# Mutations in a nanobody against an archaeal Roadblock/LAMTOR2 protein

The target was a Roadblock/LAMTOR2 domain-containing protein from Archaea.

Target sequence: MSQSAQYLDRVLENIMHTDKQIRYATIFDNDGNELSTKIRDGVEPFLNDADTKETLHYAANAWKIRRTFAPKIGKGKYVLAVYENLRRLTMPLGDKYLIMVTWGIDGGSSQIIEHLENMFSGDPTKDW

Starting nanobody, numbered sequentially along the chain: QVQLQESGGGLVQPGGSLRLSCAASGFTVGKYEMSWVRQAPGEGREWVSDIFAGSTLGFYADSVKGRFTIARDNVKNTLYLLMDSLKSDDTAVYYCARVSVLLVLLTGNPIDHWGQGTQVTVSS

All structures and effects on binding were computed by a prediction model, and none was measured.

Mutant 1. Glu33Gln/Val104Tyr ranked better than the starting design and was carried forward. In CDR3, tyrosine kept valine's contacts with target Ser4 and Tyr7, reached Leu8 and hydrogen-bonded to the Ser4 backbone, while binder Gly108 lost its bond to Ser4. In CDR1, glutamine preserved glutamate's hydrogen bond to target Tyr7. Either the added reach or the removed charge could have helped.

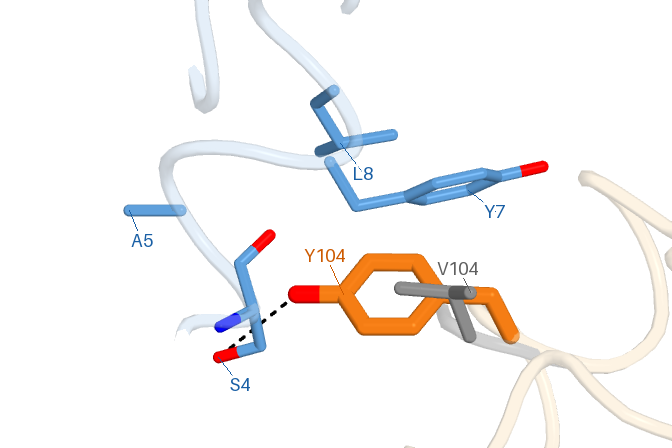
Val104Tyr, with the old side chain in gray, the new in orange, and target Ser4, Ala5, Tyr7 and Leu8 in blue. Throughout, dashed lines are the polar contacts of just the one model drawn; the text counts only contacts that most of the models share.

Mutant 2. Tyr32His/Phe59Asn/Leu105Tyr was a far poorer predicted binder than the best design so far. In CDR2, Phe59 had covered target Arg10, Glu13 and Asn14, whereas asparagine reached only Arg10. In CDR3, Tyr105 added target Ile27 to leucine's contacts with Leu8, Leu93 and Tyr97, but a rigid, polar-tipped ring may have suited that greasy patch poorly. Position 32 only grazed the target either way.

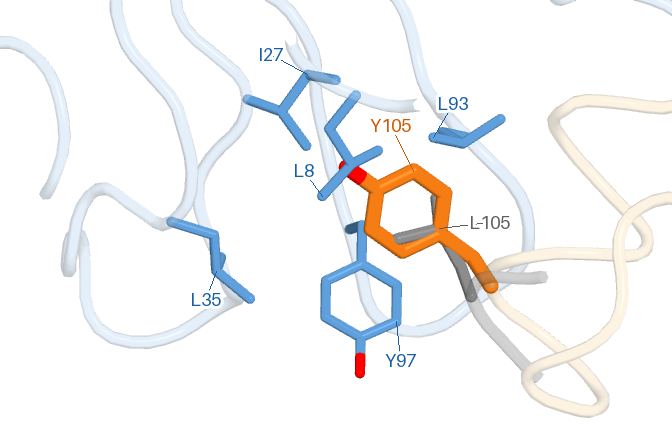
Leu105Tyr beside target Leu8, Ile27, Leu35, Leu93 and Tyr97.

Mutant 3. With Phe52Met/Val101Leu, the modelled interaction got weaker. Methionine in CDR2 lost the phenyl ring's contact with target Met119. Leucine in CDR3 traded target Val11 for Leu93 and lost a backbone hydrogen bond to Tyr7. Both replacements were hydrophobic, suggesting that shape mattered at one or both sites.

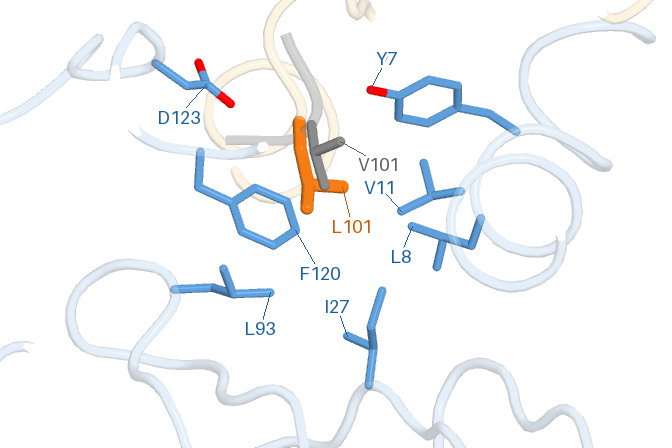
Val101Leu among target Tyr7, Val11, Leu93 and Phe120.

Mutant 4. Ile111Val ranked better and became part of the best design so far. Neither side chain at this CDR3 position touched the target consistently, so the contacts did not explain why removing one methyl group helped.

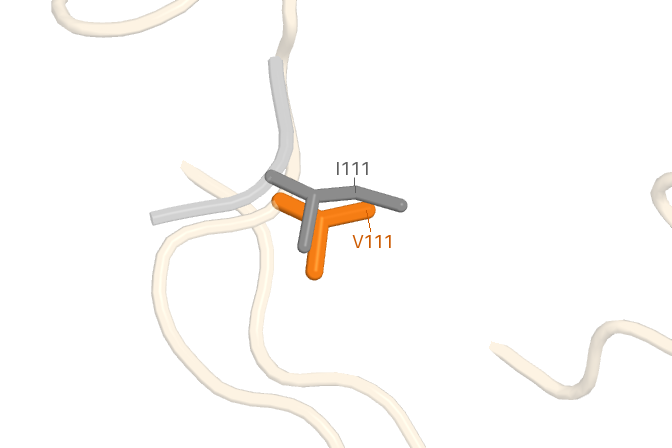
Ile111Val, with no target residue close enough to be drawn.

Mutant 5. Gln33Val/Asp50Tyr/Phe52Thr was much less likely to bind, by the model. In CDR2, Asp50's salt bridge with target Arg10 gave way to a hydrogen bond with that residue's backbone. Valine could not keep glutamine's bond to target Tyr7, and threonine lost the ring's contacts with Arg10 and Val11. Any of these losses could have contributed.

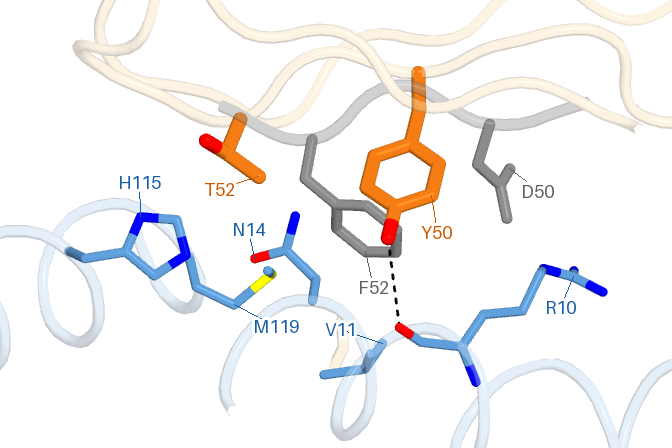
Phe52Thr and Asp50Tyr near target Arg10, Val11, Asn14, His115 and Met119.

Mutant 6. Leu57Ile left the ranking about the same and was not kept. This CDR2 position let go of target His17, but binder Phe59 picked up that contact, perhaps compensating.

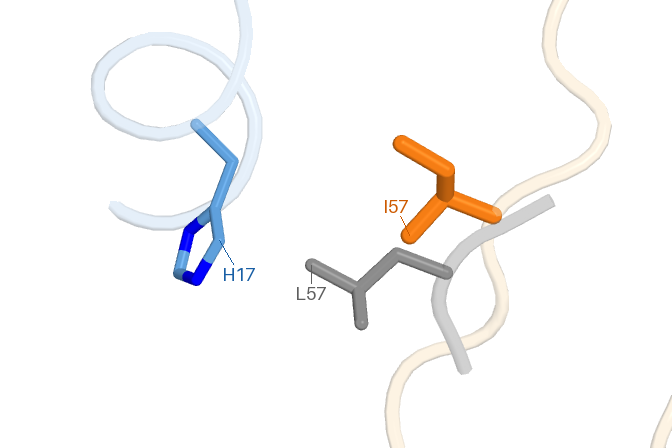
Leu57Ile next to target His17.

Mutant 7. Ser100Met/Val101Met/Leu105Phe, all in CDR3, ranked worse. Position 100 stayed against target Pro124. Binder Met101 reached target Leu93 but lost the backbone bond to Tyr7, as leucine had, while the new ring at 105 exchanged Leu93 for Ile27. The larger side chains may have crowded one another on this hydrophobic surface.

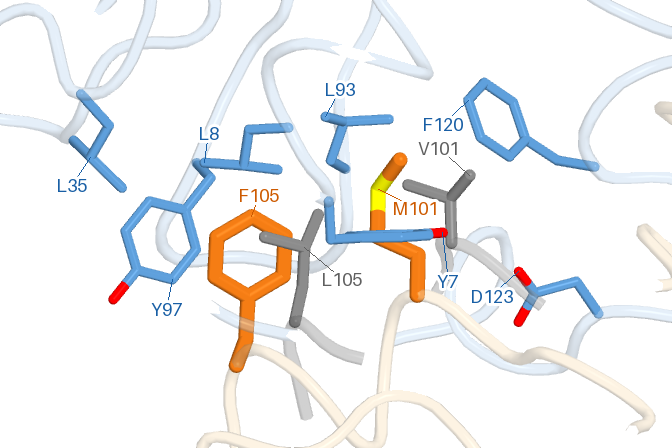
Val101Met and Leu105Phe with target Tyr7, Leu8, Leu93, Tyr97 and Phe120.

Mutant 8. Tyr32Trp/Phe59Asn made little difference to predicted binding and was set aside. Tryptophan reached target Gly122 and Asp123, where tyrosine had made no lasting contact, while asparagine gave up Glu13 and Asn14. Gain and loss may have cancelled, or both been minor. Phe59Asn alone therefore seemed unlikely to account for mutant 2.

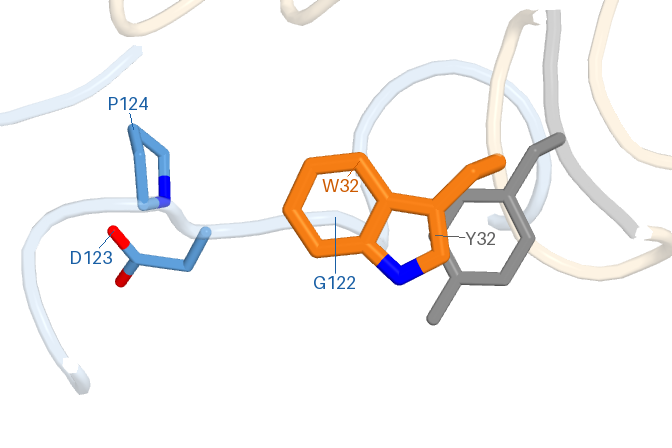
Tyr32Trp beside target Gly122, Asp123 and Pro124.

Mutant 9. Phe52Arg/Tyr104Trp ranked far worse. The model could not place this binder reliably, so its new contacts could not be read. A positive charge where Phe52 had met target Arg10, Val11 and Met119 was a plausible liability, as was tryptophan's bulk at 104.

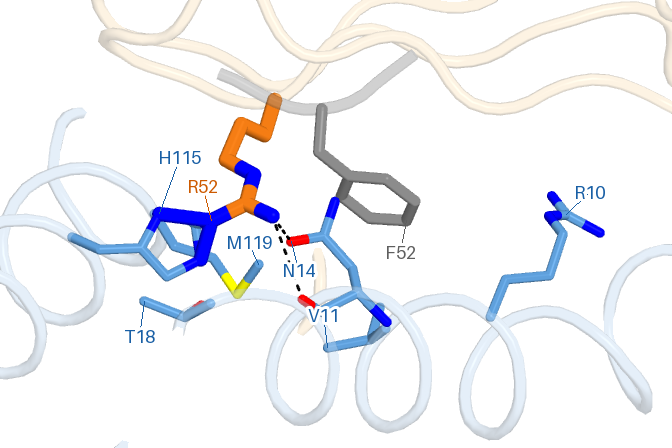
Phe52Arg with target Arg10, Val11, Asn14 and Met119.

Mutant 10. Phe52Met/Tyr104Leu made the modelled interaction much weaker. Methionine again lost target Met119, and leucine gave up both the Tyr7 contact and the hydrogen bond to Ser4. Binder Gln33 and Val101 also lost interactions with target Tyr7, suggesting a looser hold on that helix.

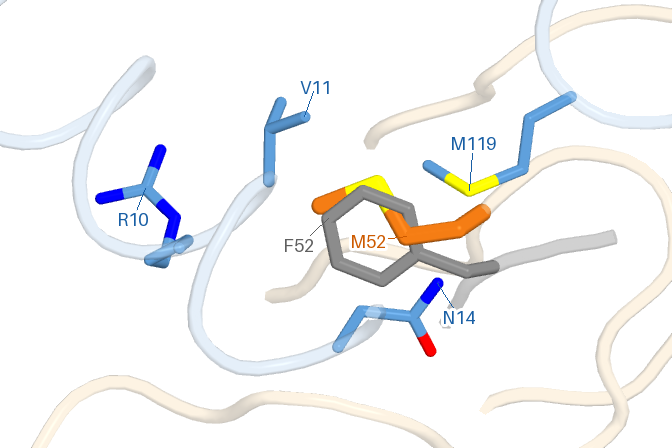
Phe52Met facing target Arg10, Val11, Asn14 and Met119.

Mutant 11. Ser55Lys/Pro110Val was a poorer predicted binder. In CDR2, serine had only brushed target Asn14, whereas lysine lay against His115. In CDR3, valine kept proline's contact with target Tyr7. These contacts offered no clear explanation, although proline's rigidity may have helped shape the loop.

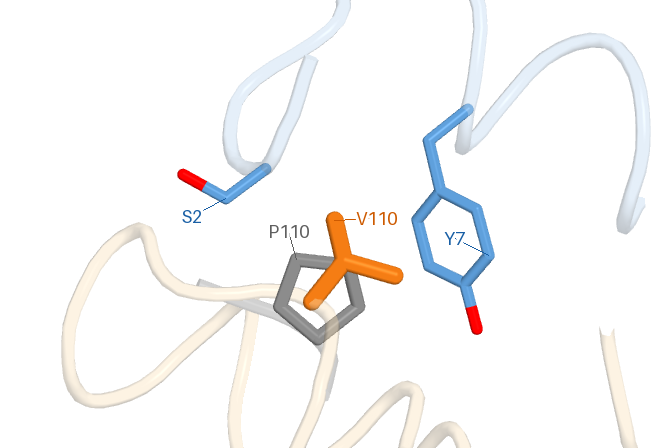
Pro110Val near target Ser2 and Tyr7.

Mutant 12. Leu105Ser ranked worse. Serine still touched target Leu93 and Tyr97 and added a hydrogen bond to the Leu93 backbone, but no longer reached Leu8. This single mutation suggested that a new polar bond could not make up for leucine's hydrophobic filling of the site.

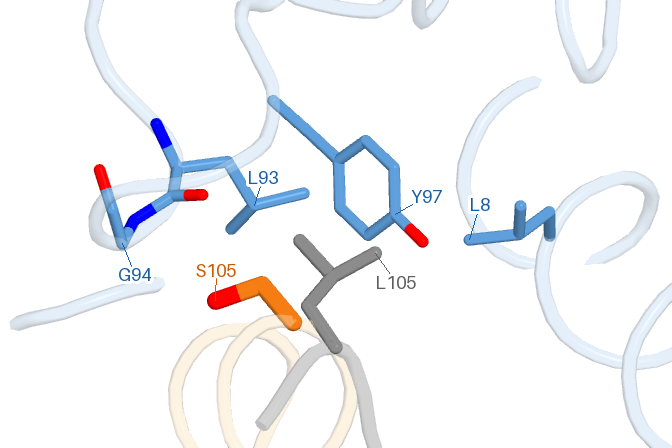
Leu105Ser among target Leu8, Leu93, Gly94 and Tyr97.

Mutant 13. Leu57Ile/Asp112Arg ranked about level with the best design so far and was not adopted. Target His17 again passed from binder position 57 to Phe59. In CDR3, aspartate had touched target Pro124 and arginine met Trp128 instead, so the charge reversal appeared to be tolerated.

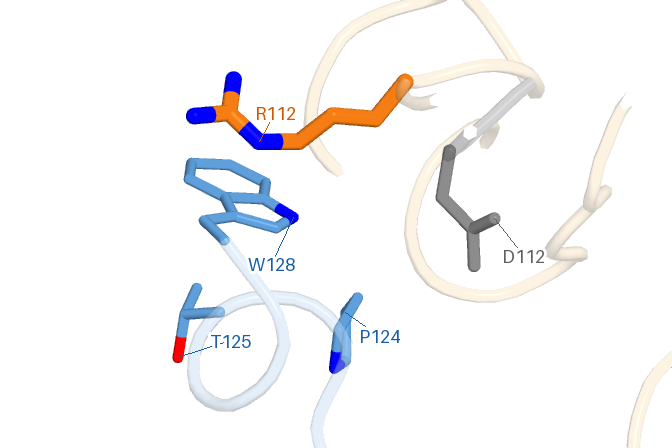
Asp112Arg beside target Pro124, Thr125 and Trp128.

Mutant 14. Gln33Ile/Tyr104Thr/Asp112Val was less likely to bind, by the model. Isoleucine lost the hydrogen bond to target Tyr7. Threonine still touched target Ser4, Tyr7 and Leu8 but lacked tyrosine's bond to Ser4, and valine moved from Pro124 to Trp128. The missing hydrogen bonds were possible causes, though none was isolated.

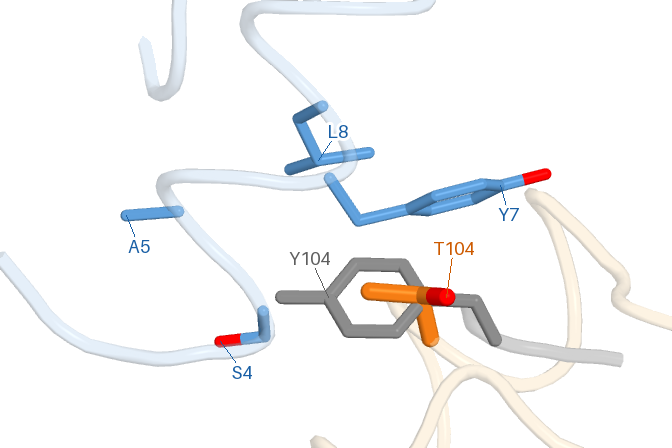
Tyr104Thr with target Ser4, Ala5, Tyr7 and Leu8.

Mutant 15. With Gln33Ser/Tyr104Ala/Leu106Glu, the modelled interaction got stronger, and all three mutations were carried forward. Serine lost the hydrogen bond to target Tyr7, showing it to be dispensable here. Alanine gave up target Tyr7 and Leu8 but bonded to Ser4 through its own backbone, while binder Phe52 gained contact with Tyr7. In CDR3, Glu106 only skimmed target Tyr97, where leucine had had no stable partner. Smaller side chains may have let the loops settle more favorably, but the credit could not be divided.

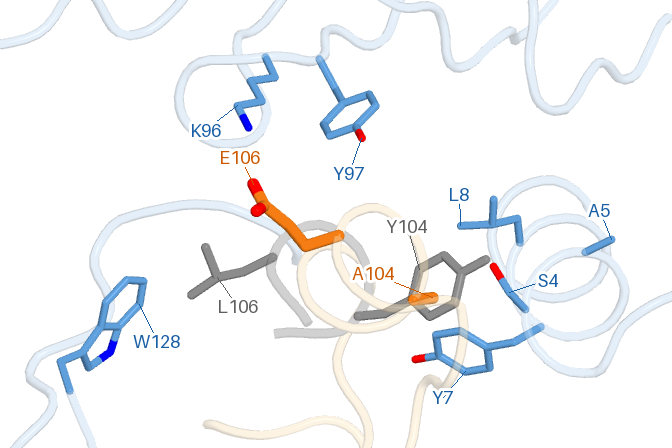
Tyr104Ala and Leu106Glu near target Ser4, Tyr7, Leu8, Lys96, Tyr97 and Trp128.

Mutant 16. Val99Ile/Ala104Leu ranked worse than the updated design. In CDR3, position 99 stayed against target Tyr7. Leucine at 104 added target Tyr7 and Leu8 but lost the backbone bond to Ser4, and binder Leu105 lost its backbone bond to target Tyr97. Those bonds may have been worth more than the added surface.

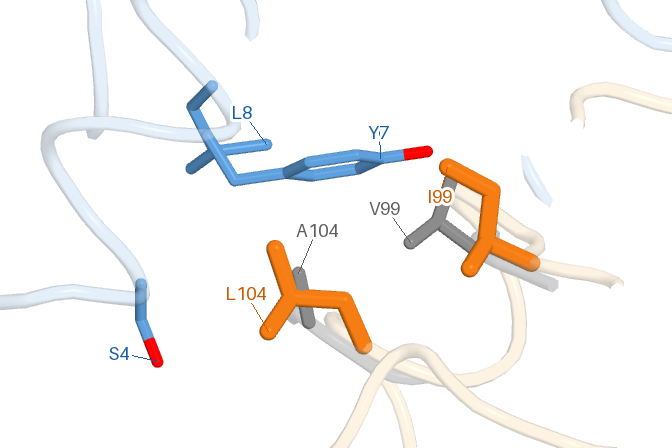
Ala104Leu and Val99Ile beside target Ser4, Tyr7 and Leu8.

Mutant 17. Asp50Trp gave a poorer predicted binder. Tryptophan rested against target Tyr7 and Arg10, but the salt bridge vanished, as did the contact between binder framework residue Trp47 and Arg10. As with tyrosine in mutant 5, an aromatic ring seemed a poor substitute for a complementary charge.

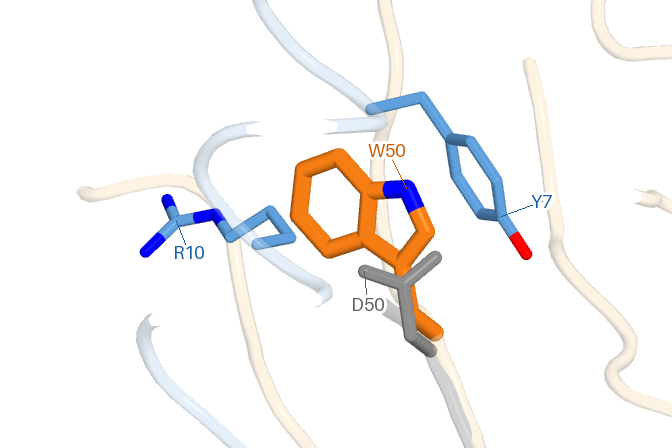
Asp50Trp facing target Tyr7 and Arg10.

Mutant 18. Tyr32Ser left the modelled interaction essentially unchanged and was not kept. Tyrosine's hydrogen bond to target Asp127 was replaced by a glancing contact with Pro124, suggesting that the bond contributed little.

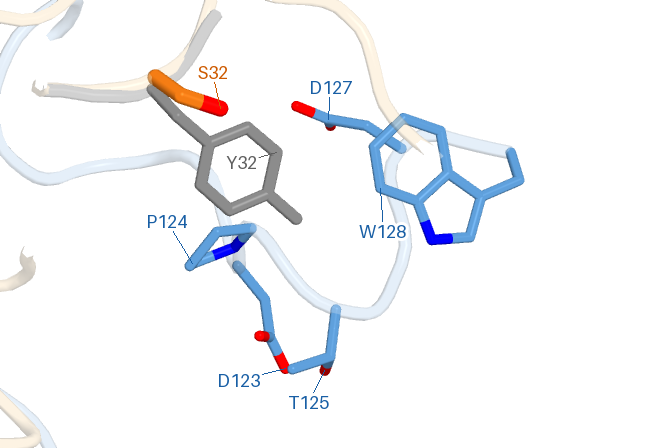
Tyr32Ser near target Asp123, Pro124, Thr125, Asp127 and Trp128.

The best design overall was mutant 15, which differed from the start by Glu33Ser/Val104Ala/Leu106Glu/Ile111Val. It ranked far better than the starting nanobody, and its interface was predicted with confidence.

Final sequence: QVQLQESGGGLVQPGGSLRLSCAASGFTVGKYSMSWVRQAPGEGREWVSDIFAGSTLGFYADSVKGRFTIARDNVKNTLYLLMDSLKSDDTAVYYCARVSVLLALETGNPVDHWGQGTQVTVSS

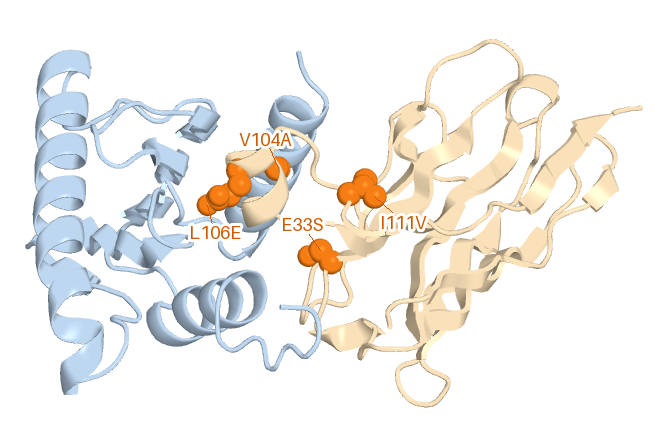
The final complex, with the target in pale blue, the binder in pale orange and the side chains that differ from the start as orange spheres.

The predictions favored a binder that held the target's N-terminal helix and the hydrophobic surface beside it. In CDR2, that meant an acidic Asp50 opposite target Arg10 and an aromatic Phe52 across Tyr7, Val11, Asn14 and Met119. In CDR3, it meant a compact Val101 against target Val11 and Phe120, an aliphatic Leu105 among Leu8, Ile27, Leu93 and Tyr97, and possibly a rigid Pro110. At binder position 104, tyrosine and alanine both appeared in improved designs, and both hydrogen-bonded to target Ser4, so that bond seemed a better guide than size.

The predictions disfavored an aromatic residue at binder position 50, replacing Phe52, enlarging Val101, and either a ring or a small polar residue at 105, although only Asp50Trp and Leu105Ser were tested alone. Binder positions 32, 57, 59 and 112 tolerated some change, and valine was preferred to isoleucine at 111 despite making no steady contact.